Interviewer: How does an antibody grip a mostly helical surface where leucines sit beside glutamates, with arginines farther along? That is the problem posed by this site on an HPt domain-containing protein from Victivallales.

The target is: MNEQFRAHLAGTLGIDDAELQDELIAEYKRTVTDSIAQMKEAAAAVDFERLRRLGHALKGCALNIGHPAAHECSLGIENGAKESDIAACNARIAELIRLAAELE

The starting Fv is: VH: EVQLLESGGGVVQPGGSLRLSCAASGFRILIFDMNWVRQAPGRGLEWVSAIGFLQAGAYYADSVKGRFTISRDNSKNTLYLQMNSLRAEDTAVYYCAKMGDWFGPFSHDYNRSYWGQGTLVTVSS VL: DIVMTQSPLSLPVTPGEPASISCRSSQSLEDMDDFTGLDWYLQKPGQSPQLLIYLVSNRASGVPDRFSGSGSGTDFTLKISRVEAEDVGVYYCMQSVDDRPTFGQGTRLEIK

Predicted starting complex, target first:
Amino acid sequence: MNEQFRAHLAGTLGIDDAELQDELIAEYKRTVTDSIAQMKEAAAAVDFERLRRLGHALKGCALNIGHPAAHECSLGIENGAKESDIAACNARIAELIRLAAELE
Amino acid sequence: EVQLLESGGGVVQPGGSLRLSCAASGFRILIFDMNWVRQAPGRGLEWVSAIGFLQAGAYYADSVKGRFTISRDNSKNTLYLQMNSLRAEDTAVYYCAKMGDWFGPFSHDYNRSYWGQGTLVTVSS
Amino acid sequence: DIVMTQSPLSLPVTPGEPASISCRSSQSLEDMDDFTGLDWYLQKPGQSPQLLIYLVSNRASGVPDRFSGSGSGTDFTLKISRVEAEDVGVYYCMQSVDDRPTFGQGTRLEIK
Repeated sequence: MNEQFRAHLAGTLGIDDAELQDELIAEYKRTVTDSIAQMKEAAAAVDFERLRRLGHALKGCALNIGHPAAHECSLGIENGAKESDIAACNARIAELIRLAAELE
Repeated sequence: EVQLLESGGGVVQPGGSLRLSCAASGFRILIFDMNWVRQAPGRGLEWVSAIGFLQAGAYYADSVKGRFTISRDNSKNTLYLQMNSLRAEDTAVYYCAKMGDWFGPFSHDYNRSYWGQGTLVTVSS
Repeated sequence: DIVMTQSPLSLPVTPGEPASISCRSSQSLEDMDDFTGLDWYLQKPGQSPQLLIYLVSNRASGVPDRFSGSGSGTDFTLKISRVEAEDVGVYYCMQSVDDRPTFGQGTRLEIK
């Protein structure tokens, strides 16, 4: 996964300093973890506006680091929230939790 | 611990120049919009300038446009404000800040702002 | 520039009582993705500003739940359900919709 992210940062964003790449990857991993925690809270409260905000934010981060699977999950959470579909949001949160475990 | 430390303030005559620095620690300024905000003595907050994440662009309040230049050195994690053609009305405490970066390109720290303690610029003859 | 207008500019309150601050923008603060770029900052005496509320109604990290924000379009409100002595300071609304953020004039909250 880290080599995929480094290749994307260098190839797409022109960020090829290895130390900076490692810092951005570490920041992304923390962001995923914290986003999942907040998404679980928002989903338990059926807070669709918070879910929409969280999905939108993580979608951007996943796109920029080069993580298509997390981008798709985050988009699904954002869209599920726009449609007030808690089941769709929960399914995508569960998928995102599995992806986060693979980053560790 | 996150810290922003401004420096470079001082007393200068009208028409003079100063360069403010803001050294950041505990986070990377590259991934946030970074701002200068000033406050004249006894007055409210006035946004002065911002530089976008990844050097995406620089923006200025009309009152300083053409006289001030914002920049950053990502290798030193430091924000700058070059202030030229200074006027008495530029007298203020200058803060550097990370504000309102709710959808940053790489960060989840959406519910926090970071501000320095400010550096005083006094323009007087 | 988007002009941000606060009222009242001075707000004396009795501890334990509620407080309400109004902020009005010269144009809508909704963006293309239907997020509303309206934030609130508090500057306590002798301190730097600190984020209080972001995107209209979301409390910043560490902000007590007695603070709440609401509004849409051009009209926004910050409420404090029970004012405490530590809440004194100047409250600013700020728009973050376009590339040039602007602050309201500030509302000075004082204990009477």

Designer: Every structure and binding effect here comes from computation rather than measurement. H: and L: mark the antibody's heavy and light chains, each numbered sequentially; unprefixed residues are the target's. Each round is compared with the parent, the best design so far.

Interviewer: How does H:p.Trp102Leu + H:p.Phe106Leu affect affinity?

Designer: There is no discernible predicted effect, so the parent stays. In CDR-H3, H:Leu102 loses a faint touch on Ala57. H:Leu106 keeps Leu24 and Asn64, but trades Leu9 and Leu13 for Ile65 and a backbone hydrogen bond to Thr31. Gains and losses may cancel.

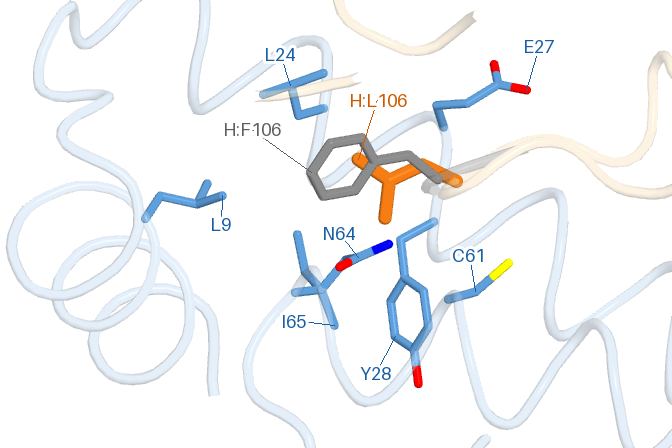
H:p.Phe106Leu, old side chain gray and new orange, with target residues including Leu9, Leu24, Asn64 and Ile65 in blue. Here and below, any dashes link polar atoms that lie close in one sampled model; the text counts only contacts that most of the models share.

Interviewer: Should I prioritize H:p.Phe103Gly + H:p.Pro105Gly + H:p.Phe106Leu?

Designer: Yes, predicted binding rises, and this becomes the parent. H:Gly103 gives up the ring's packing against Arg53, His56 and Ala57. H:Gly105 retains the backbone hydrogen bond to Asn64, H:Leu106 repeats its earlier trade, and H:Leu54 gains contact with Asn64. The flexible glycines may let CDR-H3 settle better, though no swap is isolated.

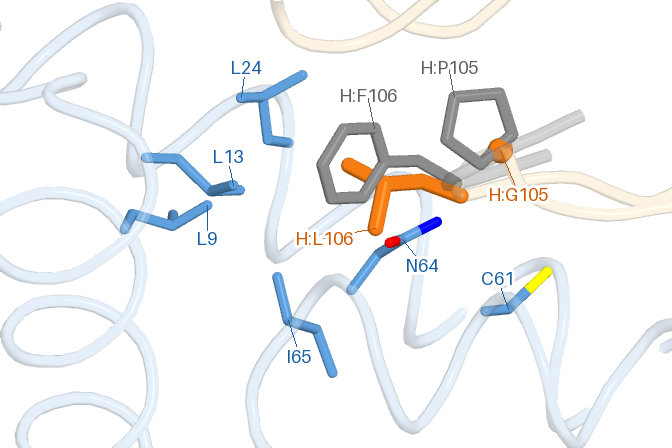
H:p.Pro105Gly + H:p.Phe106Leu, with Leu13, Leu24, Asn64 and Ile65.

Interviewer: Does H:p.Trp102Leu alone do anything to binding?

Designer: Not really; it is predicted to be neutral and is left out. Either side chain only grazes His56, so the large indole apparently adds little.

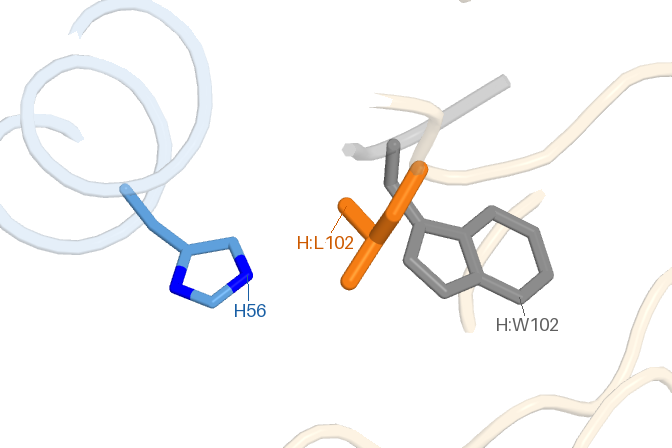
H:p.Trp102Leu beside His56.

Interviewer: Does H:p.Asn111Glu improve recognition of the target?

Designer: Yes, modelled recognition improves, and the swap is kept. This CDR-H3 asparagine has no stable target contact, while the longer, charged glutamate just reaches Gln38. So faint a contact hardly explains the gain.

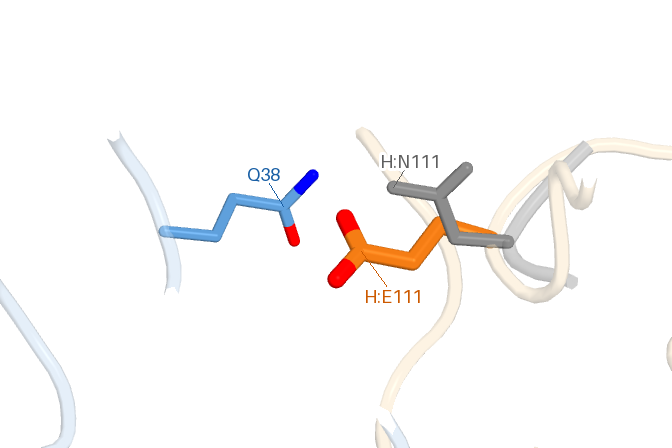
H:p.Asn111Glu beside Gln38.

Interviewer: What is the impact of H:p.Ser107Asp + L:p.Asp34Glu on binding strength?

Designer: Computed strength decreases, so both are dropped. H:Ser107 hydrogen-bonds to Glu27, whereas aspartate puts a negative charge beside that carboxylate. In CDR-L1, L:Glu34 loses the backbone hydrogen bond to Arg52. Repulsion is a plausible cause, but either swap could contribute.

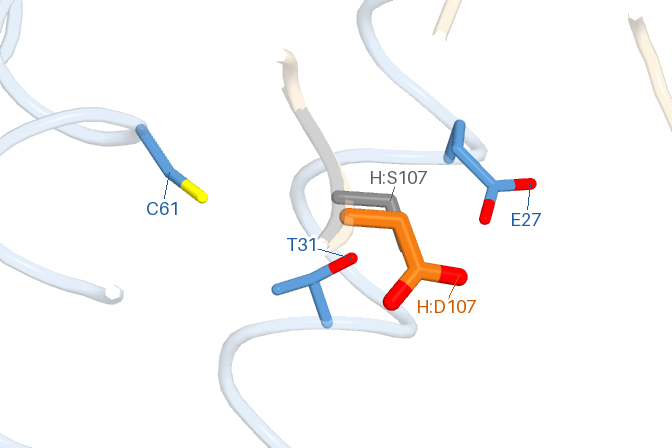
H:p.Ser107Asp with Glu27, Thr31 and Cys61.

Interviewer: What affinity change is expected for H:p.Arg28Pro + H:p.Leu54Thr + L:p.Asn58Trp?

Designer: A large predicted decrease; the parent stands. In CDR-H1, proline still touches Glu23 but cannot replace arginine's salt bridge. In CDR-H2, threonine loses most of leucine's packing against Leu13. In CDR-L2, tryptophan lies against Glu49 and Arg50 instead of hydrogen-bonding to Arg53. The three losses cannot be weighed separately.

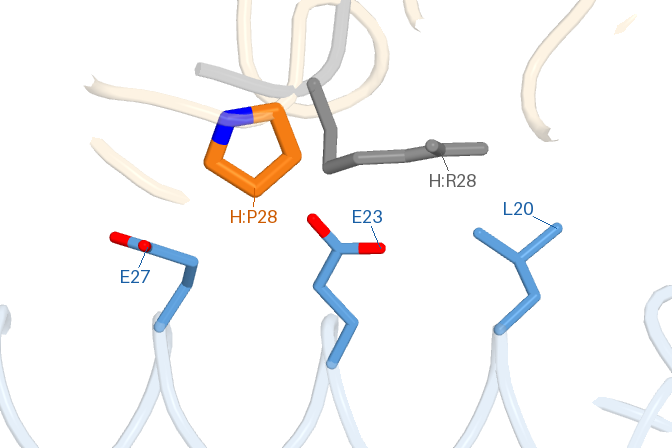
H:p.Arg28Pro with Leu20, Glu23 and Glu27.

Interviewer: How does H:p.Gly52Lys + L:p.Glu30Leu affect affinity?

Designer: Predicted affinity increases, and both join the parent. Neither position, in CDR-H2 and CDR-L1 respectively, holds a target contact before or after. Elsewhere, H:Leu30 gains packing against Leu20 while H:Gln55 loses Leu13. The effect may be indirect; the contacts leave it unexplained.

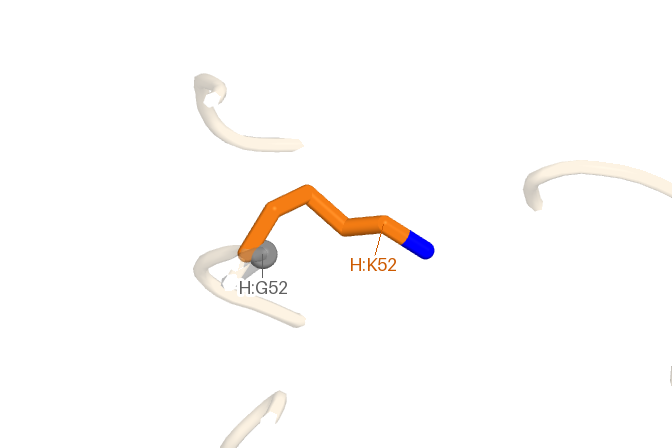
H:p.Gly52Lys, with no target residue near enough to draw.

Interviewer: Should I prioritize H:p.Ile31Thr + H:p.Gly57Thr?

Designer: No, predicted binding falls, so neither is kept. H:Ile31 in CDR-H1 rests against Glu27, while the smaller threonine merely brushes Leu24. Position H:57 in CDR-H2 makes no lasting contact either way. Even glutamate offers methylene groups to pack against, and losing that fit may be the cost.

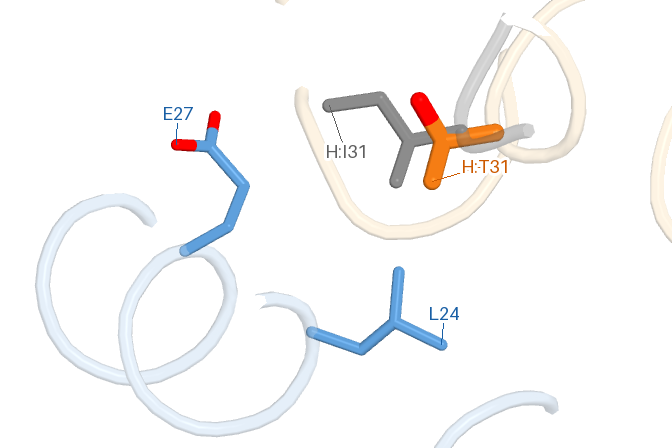
H:p.Ile31Thr with Leu24 and Glu27.

Interviewer: Does H:p.Gly105Pro + L:p.Asp34Asn do anything to binding?

Designer: Yes, it weakens modelled binding, and the parent stays. H:Pro105 loses the backbone hydrogen bond to Asn64. Proline makes that bond in the starting design, so any penalty for its rigidity probably depends on the surrounding loop. L:Asn34 keeps its backbone bond to Arg52 but removes a negative charge near that arginine, which could also matter.

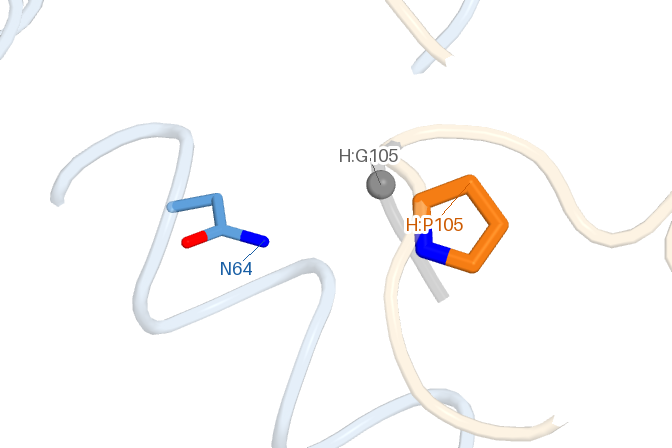
H:p.Gly105Pro beside Asn64.

Interviewer: Does L:p.Leu55Trp improve recognition of the target?

Designer: No, predicted recognition worsens, so leucine remains. This CDR-L2 leucine only skims Arg53, whereas tryptophan packs against it. Added contact does not explain a loss; perhaps the bulky ring is awkward to accommodate.

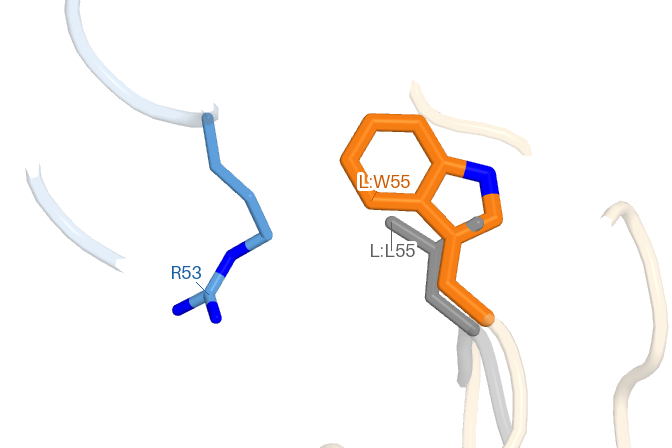
L:p.Leu55Trp beside Arg53.

Interviewer: What is the impact of H:p.Phe53Ala on binding strength?

Designer: Computed strength is essentially unaffected, and the parent is retained. The CDR-H2 ring makes only glancing contact with Asn64, and alanine loses even that, suggesting the ring contributes little.

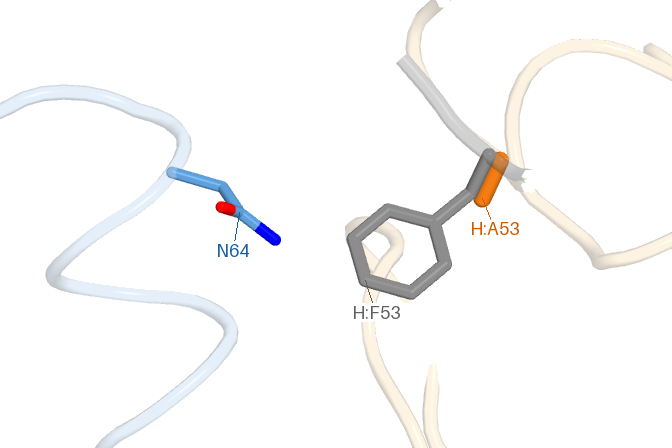
H:p.Phe53Ala beside Asn64.

Interviewer: What affinity change is expected for H:p.Arg28Ser + H:p.Met99Leu + H:p.His108Ser?

Designer: A predicted decrease, so none carries forward. H:Ser28 forfeits the Glu23 salt bridge. In CDR-H3, H:His108 packs against Thr31 and hydrogen-bonds to Ser35, while serine scarcely reaches either. Position H:99 has no steady contact with either side chain. Both losses of contact are plausible causes.

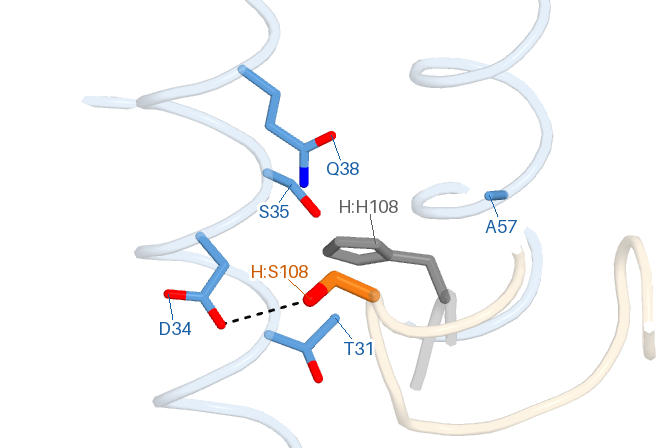
H:p.His108Ser with Thr31, Asp34, Ser35 and Gln38.

Interviewer: How does H:p.Trp102Leu + H:p.His108Ser affect affinity?

Designer: No discernible change is predicted, and the parent stays. H:Ser108 loses the Ser35 bond but this time holds Thr31. H:Leu102 packs against Arg53, where tryptophan has no stable contact, and H:Leu106 trades Asn64 for Tyr28 and Cys61. Either histidine is dispensable or these gains compensate. That tentatively points toward the salt bridge in the previous round.

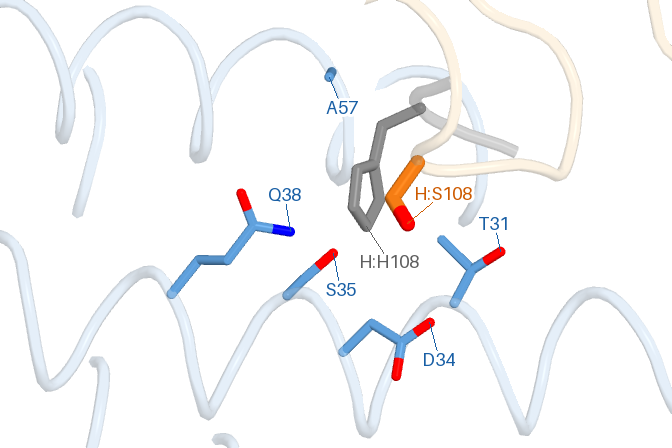
H:p.His108Ser amid Thr31, Ser35, Gln38 and Ala57.

Interviewer: Should I prioritize H:p.Leu30Thr + L:p.Asp34Leu?

Designer: No, predicted binding falls sharply, and both are discarded. H:Leu30 in CDR-H1 nestles against Leu20 and Leu24, which the shorter, more polar threonine hardly reaches. L:Leu34 loses both the charge and the backbone bond to Arg52. Weakening two separate parts of the interface may explain the size of the drop.

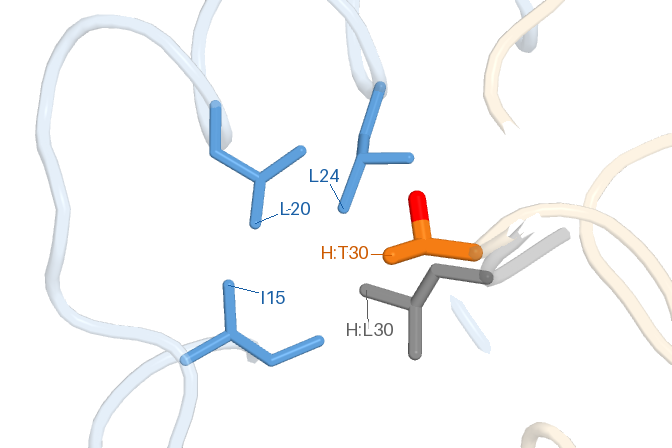
H:p.Leu30Thr with Ile15, Leu20 and Leu24.

Interviewer: Which design comes out best overall?

Designer: The one carrying H:p.Gly52Lys + H:p.Phe103Gly + H:p.Pro105Gly + H:p.Phe106Leu + H:p.Asn111Glu + L:p.Glu30Leu. Its predicted binding is far better than the start's, and its interface is modelled with confidence.

Its sequence is: VH: EVQLLESGGGVVQPGGSLRLSCAASGFRILIFDMNWVRQAPGRGLEWVSAIKFLQAGAYYADSVKGRFTISRDNSKNTLYLQMNSLRAEDTAVYYCAKMGDWGGGLSHDYERSYWGQGTLVTVSS VL: DIVMTQSPLSLPVTPGEPASISCRSSQSLLDMDDFTGLDWYLQKPGQSPQLLIYLVSNRASGVPDRFSGSGSGTDFTLKISRVEAEDVGVYYCMQSVDDRPTFGQGTRLEIK

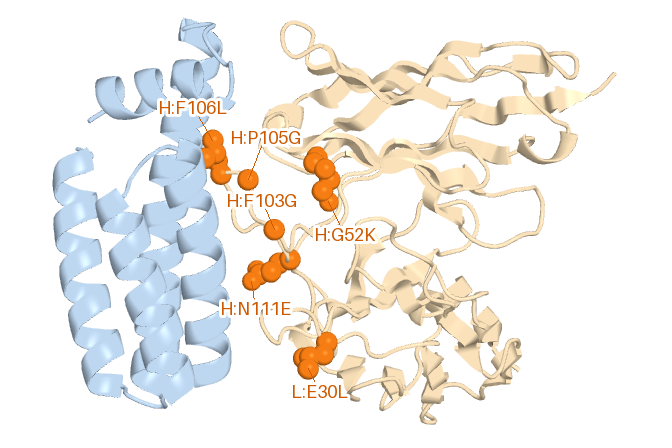
The final complex, target pale blue and binder pale orange, with side chains that differ from the start as orange spheres.

Interviewer: What does this target want from a binder?

Designer: The predictions favor aliphatic packing: H:Leu30 against Leu20 and Leu24, H:Ile31 against Glu27, H:Leu54 against Leu13 and Asn64, and H:Leu106 against Leu24, Asn64 and Ile65. They also favor matched polar partners: positive H:Arg28 for Glu23, a small neutral donor at H:Ser107 for Glu27, L:Asp34 for Arg52 and L:Asn58 for Arg53. L:Asp33 and aromatic L:Phe35 also engage the arginine-bearing helix, though neither is varied.

In CDR-H3, they favor H:Gly103 and H:Gly105 together with H:Leu106, plus H:Glu111, while the rings at H:53 and H:102 appear optional. Most evidence comes from combined swaps, but it argues against an acid facing Glu27, threonine replacing the hydrophobic contacts, tryptophan at L:55, and giving up H:Arg28 or L:Asp34.